The target was a halobacterial output domain-containing protein from Halobacteria, possibly a single domain of it.

Target sequence: MNSQELASPTLTVVELIAEKEKVDPVELQPPLHSVVDTEALDRMIESMSGDGRVEFQYCDYQVTVFGSGEVKIARITNNQSSSLVG

Starting nanobody, numbered sequentially along the chain: QVQLQESGGGLVQAGGSLRLSCAGSGRTSSIAVMAWFRQAPGKEREFVSSIYSYNDKTVYRDSVKGRFTIARDNAANAVYLQMNSLKPEDTAVYYCAARLLGGFKPYWGQGTQVTVSS

The two are predicted to dock like this:
């Protein structure tokens, strides 16, 4: 029985980014599991206190996962600087 | 923050039907999935059915396929479980659950009792 689908932090990260990118979660590239061990990450997050947090970058987003059960994302903006071509 | 309220439980004869409702209130605009679970006395809570808001995909426990139908009401942030051809083994407290987009800890309702007599 798949009751764990309700409590998967890494699935929640993928769903949130997919919503922002307006794609189905299964179409998000690269898949999160191809760049991190999602089972290990879920296990670590589930063991955190409510005050804990994990931060990482994925799909051009800064991702923050809180032990309280919330996921926040912010799109990473390119740093713009004047370039001197010399 | 979401509050869930189930309704529609009751006593019914085997072969009968019931329709459960679960209404959400609070920050319901971001619900990603709503689901039904059930728990019979002395047993662990078990999954019954779920529906995803972004593609309306439905999932059913094998033992209820073809008898139960889950449906979502877009306007009300509510979910319904139509239960047909009820059997005594369907007797349980039925719980509504929801998970928000951007959250991974589910919200639970208080439960509604369903009793199927032979």
């Amino acid at each position: 029985m798949n009751s764990q689908e309700l409590a998967s932090p890494t699935l929640t990260v993928v769903e949130l980014i997919a919503e922002k990118e307006k794609v189905d979660p299964v179409e998000l590239q690269p898949p999160l599991h191809s760049v991190v061990d999602t089972e290990a990450l879920d296990r670590m997050i589930e063991s955190m206190s409510g005050d804990g947090r994990v931060e990482f970058q994925y799909c051009d987003y800064q991702v923050t996962v809180f032990g309280s059960g919330e996921v926040k994302i912010a799109r990473i903006t390119n740093n713009q600087s004047s370039s001197l071509v010399g | 923050q979401v509050q869930l309220q189930e309704s529609g439980g009751g006593l019914v004869q085997a072969g009968g039907s019931l329709r459960l409702s679960c209404a959400g209130s609070g920050r319901t605009s971001s619900i990603a999935v709503m689901a039904w679970f059930r728990q019979a006395p002395g047993k662990e809570r078990e999954f019954v059915s779920s529906i995803y808001s972004y593609n309306d995909k439905t999932v059913y426990r094998d033992s209820v396929k073809g008898r139960f139908t889950i449906a979502r009401d877009n306007a009300a942030n509510a979910v319904y479980l139509q239960m047909n051809s009820l059997k005594p083994e369907d007797t349980a407290v039925y719980y509504c659950a929801a998970r928000l987009l951007g959250g991974f800890k589910p919200y639970w309702g208080q439960g509604t009792q369903v009793t199927v007599s032979s």

All structures and effects below came from computational prediction, not measurement, and real binding may differ.

## Mutant 1: G102R

With G102R introduced, the binder's predicted affinity fell. Gly102, in CDR3, had made a backbone-to-backbone hydrogen bond with target Val71. The arginine mutant could not be placed reliably, perhaps because a long side chain crowded this close approach. The starting design remained the template.

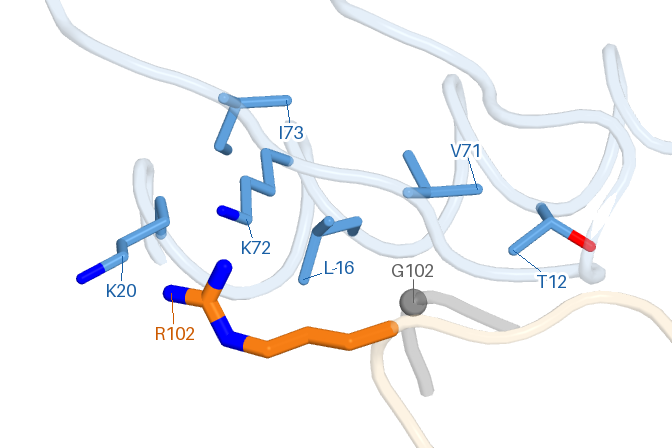
G102R near target Thr12, Leu16 and Val71, with the old side chain gray, the new one orange and target residues blue. Throughout, dashed lines are the polar contacts of just the one model drawn; a bond that most other predictions lack is treated as absent in the text.

## Mutant 2: V33M

Swapping in V33M left predicted binding much like the template's. In CDR1, methionine kept valine's contact with target Leu6 and reached Met1, while binder Arg99 picked up target Ala7. The extra packing brought no clear benefit, and the substitution was dropped.

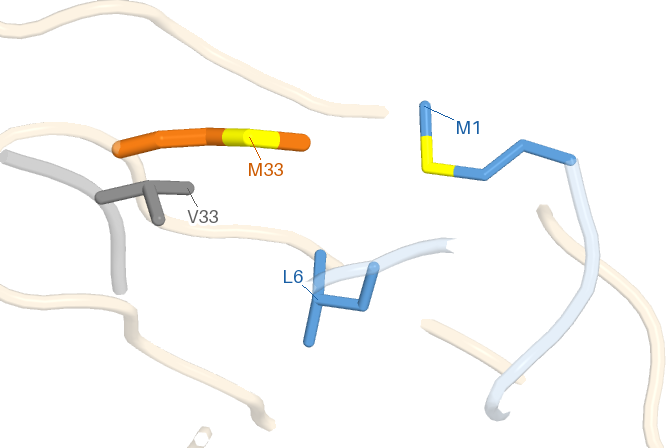
V33M beside target Met1 and Leu6.

## Mutant 3: A32S

Predicted affinity for A32S was classed as improved. Ala32 in CDR1 had only grazed target Glu15, whereas serine hydrogen-bonded to it, a small hydroxyl plausibly suiting the nearby carboxylate. Binder Tyr54 and Pro106 also gained packing against target Asp24 and Ala7, respectively. This mutant became the template.

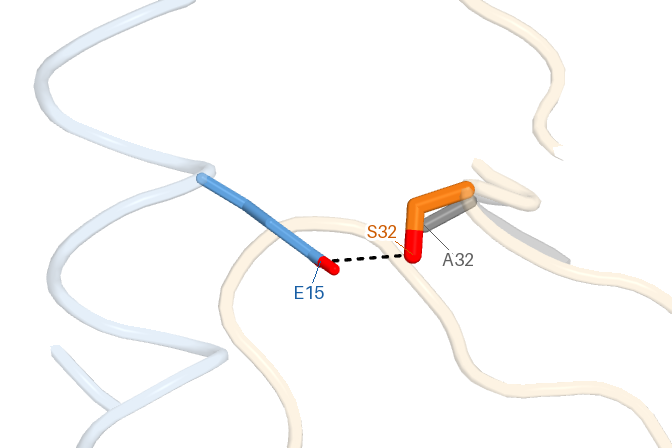
A32S beside target Glu15.

## Mutant 4: V33M/Y54K/G102Y

With V33M/Y54K/G102Y introduced, predicted affinity fell sharply, and no dependable binding mode emerged. The template's Tyr54, in CDR2, had hydrogen-bonded to target Asp24 and rested against Asp24 and Pro25. Losing that ring or adding one at binder position 102 could have been responsible.

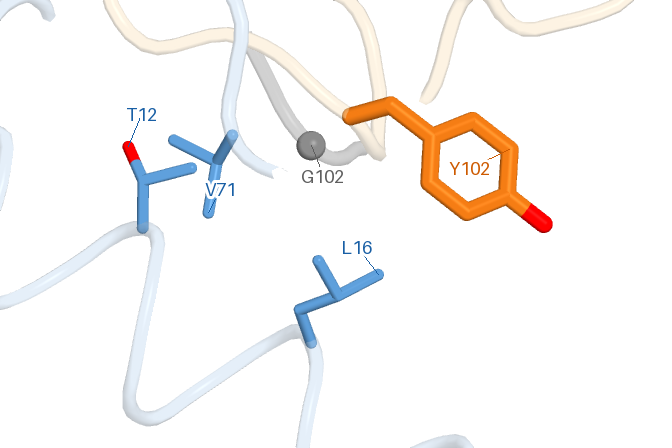
G102Y near target Thr12, Leu16 and Val71.

## Mutant 5: F104Y

Swapping in F104Y gave a binder expected to bind about as well as the template. Phe104 in CDR3 had sat among target Pro9, Ile45, Val65, Gly69 and Val71, a largely hydrophobic site. Tyrosine lost Val71 but added target Thr12 and Phe66, with a hydrogen bond to the Phe66 backbone. The exchange appeared even, and the template kept phenylalanine.

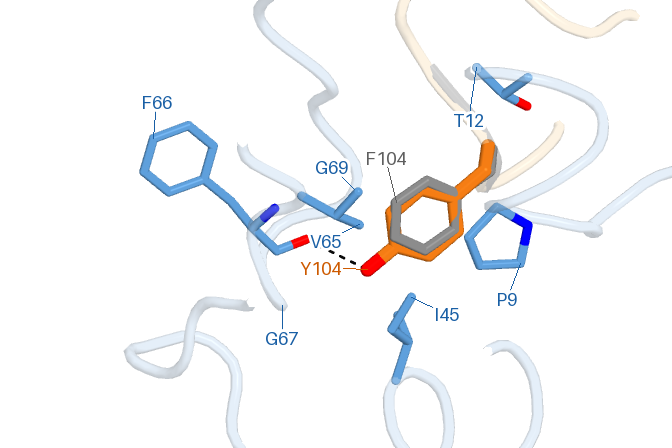
F104Y among target Pro9, Thr12, Ile45, Val65 and Phe66.

## Mutant 6: F104L

Predicted affinity for F104L was severely compromised, and the complex could not be modelled with confidence. Leucine is hydrophobic too, so the site around target Pro9, Ile45 and Val65 seemed to need the size and flat face of an aromatic ring.

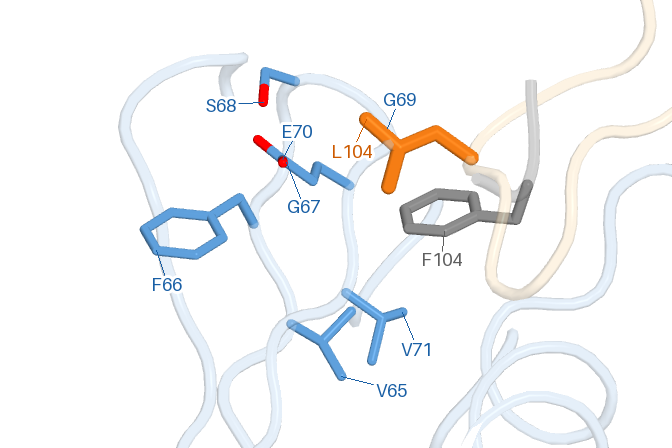
F104L overlaid on the template's pose, near target Val65, Gly69 and Val71.

## Mutant 7: Y54Q/G102K/F104Y

With Y54Q/G102K/F104Y introduced, computed affinity dropped steeply, leaving no trustworthy pose. F104Y alone had been tolerated, so suspicion fell on removing the ring beside target Pro25, placing a long lysine near target Val71, or both.

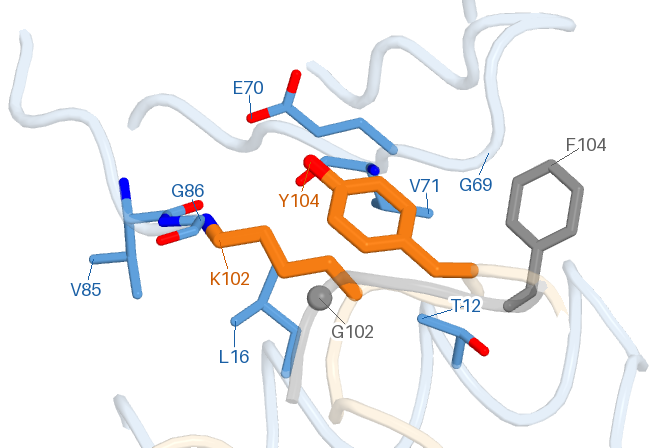
F104Y and G102K overlaid on the template's pose, near target Thr12, Gly69 and Val71.

## Mutant 8: Y54A/R99W/K105H

Swapping in Y54A/R99W/K105H produced a far weaker predicted binder of uncertain placement. In CDR3, Arg99 had formed a salt bridge with target Glu15 and a hydrogen bond to the target Leu6 backbone, while Lys105 had bonded to the backbone of target Gly67. Tryptophan cannot supply that charge pair, histidine is shorter than lysine, and alanine lacks the ring of Tyr54, so any of the three may have contributed.

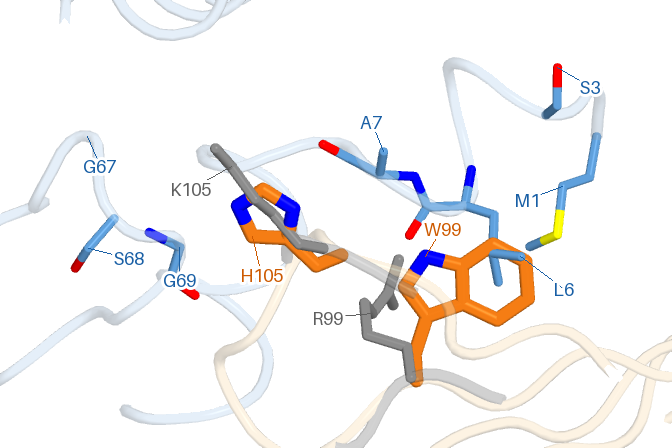
K105H and R99W overlaid on the template's pose, near target Leu6, Gly67 and Ser68.

## Mutant 9: V33T/Y52K/L101S

Modelled affinity for V33T/Y52K/L101S was compromised. Binder positions 33 and 52 both lost target Met1, although Lys52 in CDR2 gained a salt bridge with target Glu15. Leu101 in CDR3 had lain across target Glu15, Leu16 and Glu19, whereas serine only hydrogen-bonded to Glu19. Binder Gly103, Pro106 and Trp108 also lost contacts. The new polar interactions apparently did not repay the lost packing.

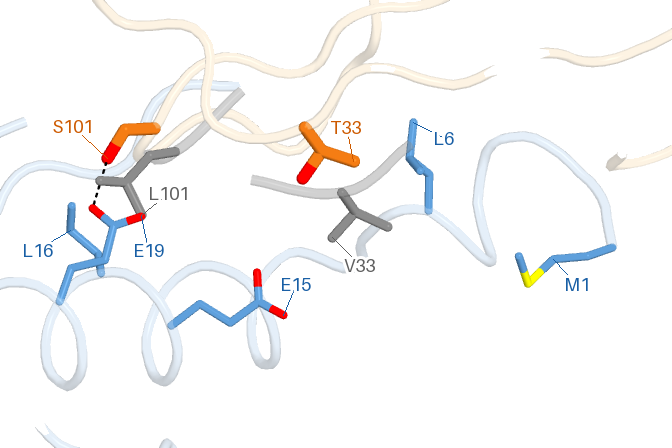
L101S and V33T with target Met1, Leu6, Glu15, Leu16 and Glu19.

## Mutant 10: R99Y/G102Y/G103Y

With R99Y/G102Y/G103Y introduced, predicted affinity fell heavily and no reliable complex was obtained. Binder Gly102 and Gly103 had made backbone hydrogen bonds to target Val71 and Thr12, respectively. Three new rings may have distorted CDR3, and the charge that paired with target Glu15 was gone as well.

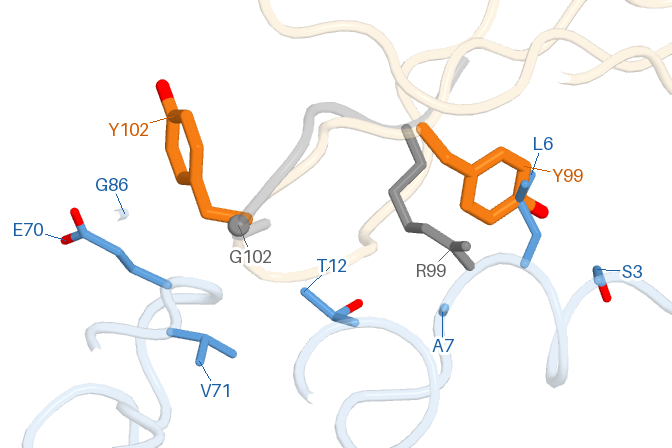
R99Y and G102Y overlaid on the template's pose, near target Leu6, Thr12 and Val71.

## Mutant 11: S32K/Y54K/G102I

Swapping in S32K/Y54K/G102I made the binder much weaker in prediction, with its position unresolved. The substitutions replaced the hydrogen-bond partners of target Glu15 and Asp24 and put a branched side chain where glycine had met target Val71. Their individual costs could not be separated.

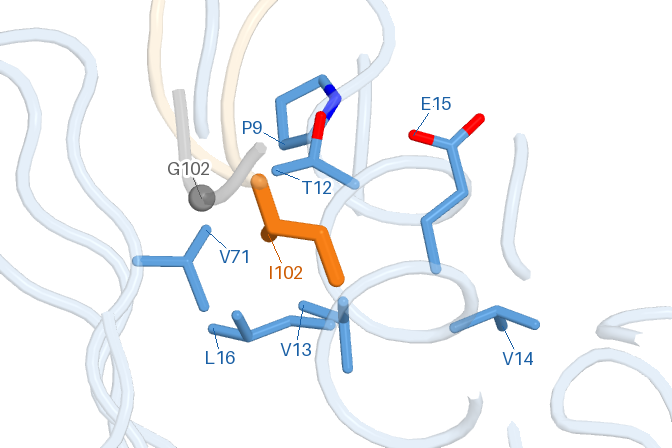
G102I overlaid on the template's pose, near target Thr12, Leu16 and Val71.

## Mutant 12: P106N

Predicted affinity for P106N was badly compromised, and the pose became uncertain. Pro106 in CDR3 had nestled against target Leu6 and Ala7. Polar asparagine probably suited this nonpolar patch poorly, and the loop may also have missed proline's rigidity.

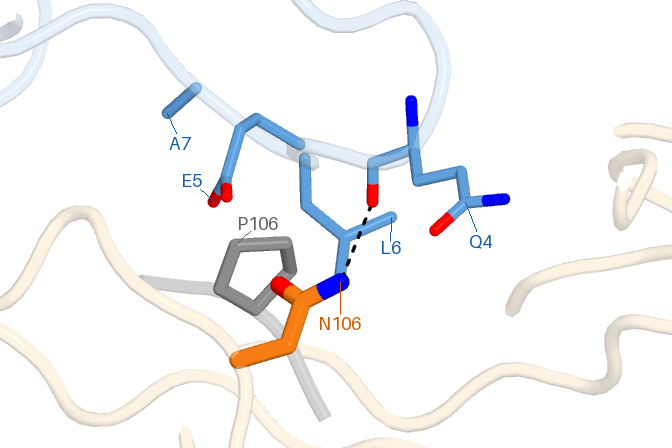
P106N beside target Leu6 and Ala7.

## Mutant 13: G102Y

With G102Y introduced alone, computed affinity fell. The backbone bond to target Val71 survived, but binder Gly103 lost its hydrogen bond to target Thr12, and binder Phe104 lost touch with Val71. The bulky ring seemed to unsettle its neighbours in the loop.

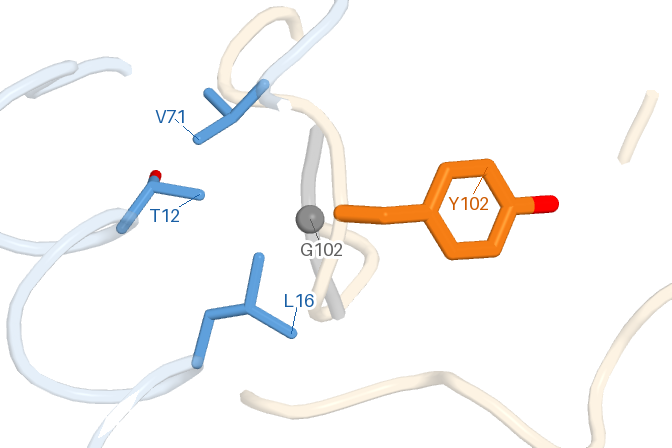
G102Y with target Thr12, Leu16 and Val71.

## Mutant 14: K105S

Swapping in K105S gave a far weaker predicted binder with no convincing pose. Lys105 had stretched along target Ser68 and Gly69 and hydrogen-bonded to the Gly67 backbone. Serine was probably too short to do both jobs, though the lost charge may also have mattered.

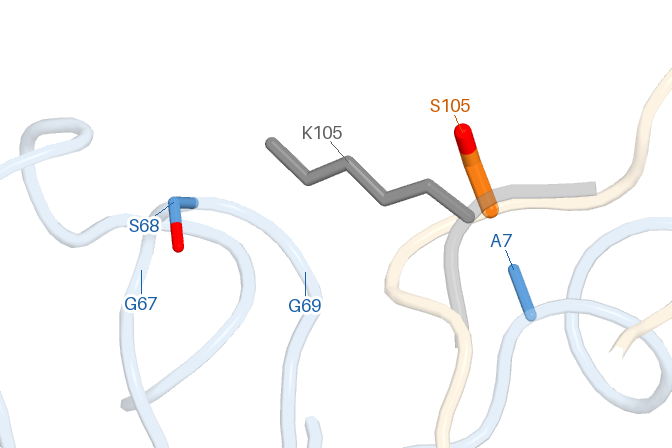
K105S overlaid on the template's pose, near target Gly67, Ser68 and Gly69.

## Mutant 15: N55D/G102F/F104G

Modelled affinity for N55D/G102F/F104G was greatly compromised, and the binder could not be positioned reliably. Removing the ring at position 104 was a likely cause, given the leucine result. Bulk at 102 could have added to it, as could a negative charge at CDR2 position 55, which had lightly brushed target Asp24.

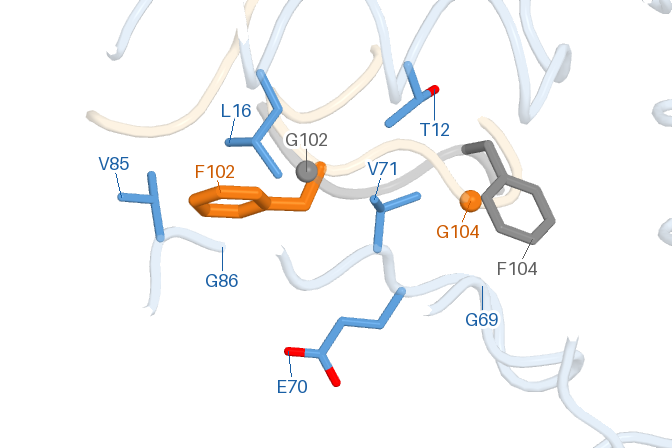
F104G and G102F overlaid on the template's pose, near target Thr12, Gly69 and Val71.

## Mutant 16: S30G/G103Y/F104Y

With S30G/G103Y/F104Y introduced, predicted affinity rose greatly. Tyr103 gave up glycine's bond to target Thr12, but lay against target Gly69 and hydrogen-bonded to the Ser68 backbone. Tyr104 occupied the hydrophobic site and bonded to the backbones of target Phe66, Gly67 and Gly69. Position 30 in CDR1 made no stable contact before or after.

Because F104Y alone had been neutral, the gain presumably involved Tyr103, an indirect effect of Gly30, or cooperation among the substitutions. All three joined A32S in the new template.

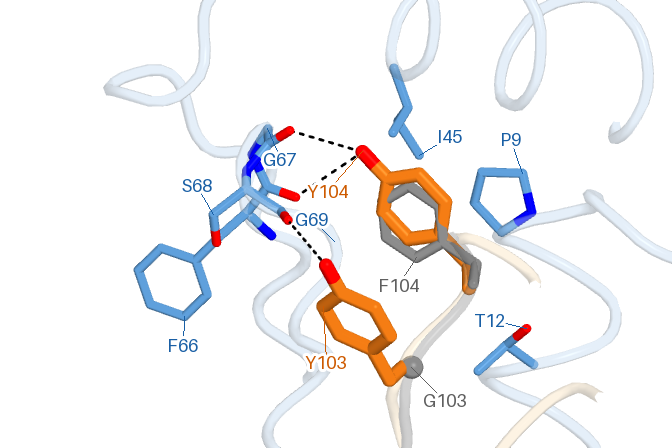
F104Y and G103Y with target Pro9, Phe66, Gly67, Ser68 and Gly69.

## Mutant 17: G102D

Swapping in G102D left expected binding level with the new template, which was retained. Aspartate kept the backbone bond to target Val71 and touched Leu16. Binder Arg99 gained a hydrogen bond to target Thr12, while binder Ser32 and Tyr104 lost theirs to target Glu15 and Phe66. A compact side chain apparently fitted at 102, at least in this background.

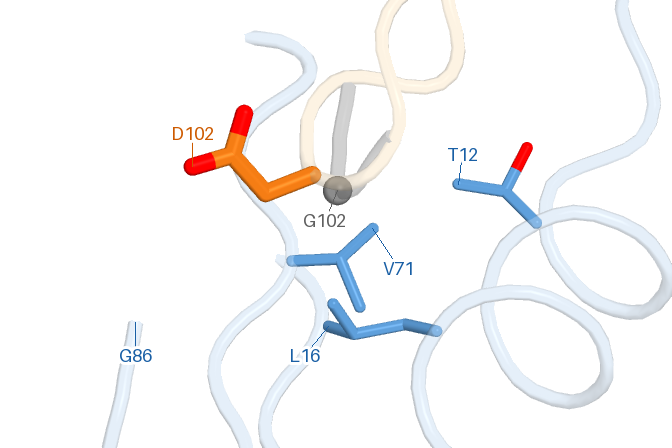
G102D near target Thr12, Leu16 and Val71.

## Mutant 18: Y104M

Predicted affinity for Y104M was severely compromised, with no well-defined complex. Flexible methionine offered neither a ring for the site around target Pro9 and Ile45 nor a hydroxyl for the adjacent backbone. As with leucine, hydrophobicity alone seemed insufficient.

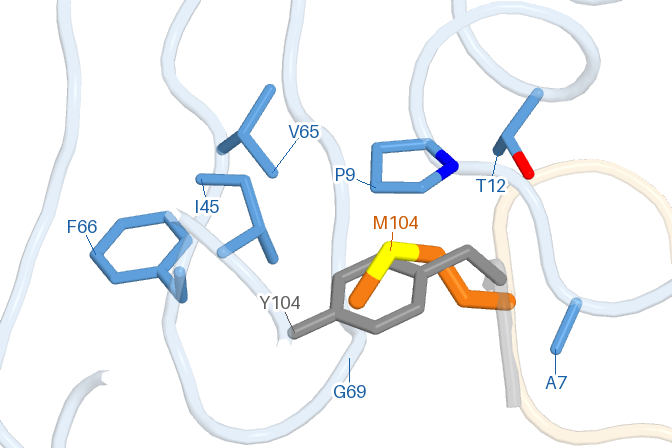
Y104M among target Pro9, Thr12, Ile45, Val65 and Phe66.

## Mutant 19: S32R

With S32R introduced, modelled affinity fell. Arginine leaned on target Glu15 and formed a salt bridge with Glu19, but serine's hydrogen bond to Glu15 disappeared. Binder Arg99 traded a hydrogen bond with target Glu5 for one with Thr12, and binder Tyr104 lost its bond to target Gly67. The longer side chain may have shifted the interface at a cost the salt bridge could not cover.

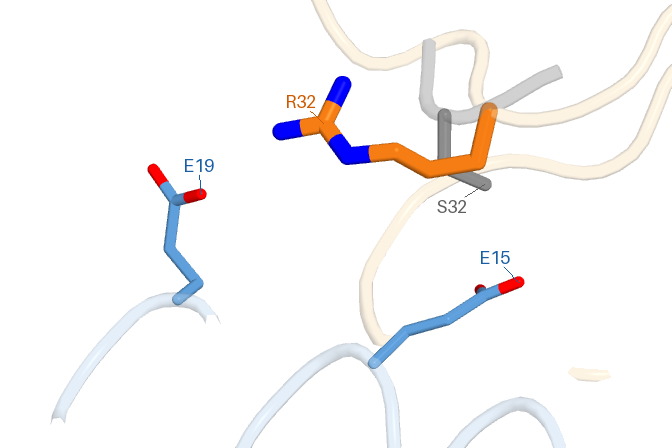
S32R beside target Glu15 and Glu19.

## Final design

The best design was mutant 16, carrying S30G/A32S/G103Y/F104Y. It was predicted to bind far better than the starting nanobody, and its interface was modelled with confidence.

Final sequence: QVQLQESGGGLVQAGGSLRLSCAGSGRTSGISVMAWFRQAPGKEREFVSSIYSYNDKTVYRDSVKGRFTIARDNAANAVYLQMNSLKPEDTAVYYCAARLLGYYKPYWGQGTQVTVSS

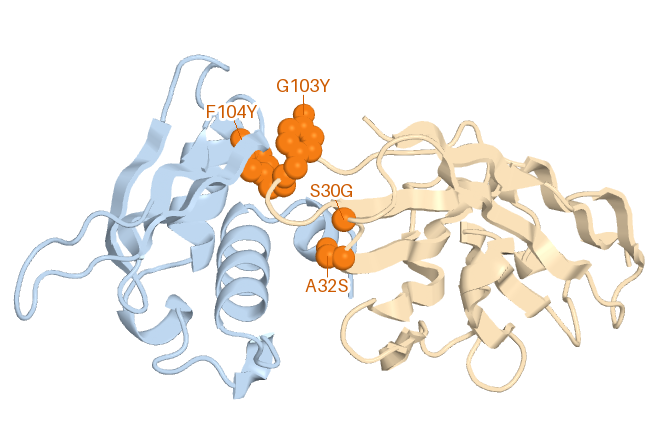
The final complex, with the target pale blue, the binder pale orange and the side chains changed from the start as orange spheres.

## What the predictions favored

CDR3 carried most of the interface. The predictions favored an aromatic ring at binder position 104, seated among target Pro9, Ile45 and Val65. They also favored a long lysine at 105 beside target Gly67 to Gly69, and proline at 106 against target Leu6 and Ala7. Tyrosines at 103 and 104, both bonding to target backbone, did best in combination with Gly30.

Around the target's acidic helix, a small hydrogen-bond donor at binder position 32 suited target Glu15. The best design also kept positively charged Arg99 paired with that glutamate, hydrophobic Leu101 against target Leu16, and aromatic Tyr54 against target Asp24 and Pro25, although none of these three was tested alone. Binder Val33, Phe37, Phe47, Tyr52 and Trp108 gave the target's N-terminal residues a largely nonpolar surface to rest on.

The changes to avoid were nonaromatic residues at binder position 104, a short side chain at 105, loss of proline at 106, and long basic residues at 32. Position 102 was best kept small, as glycine or aspartate, with its backbone bonded to target Val71.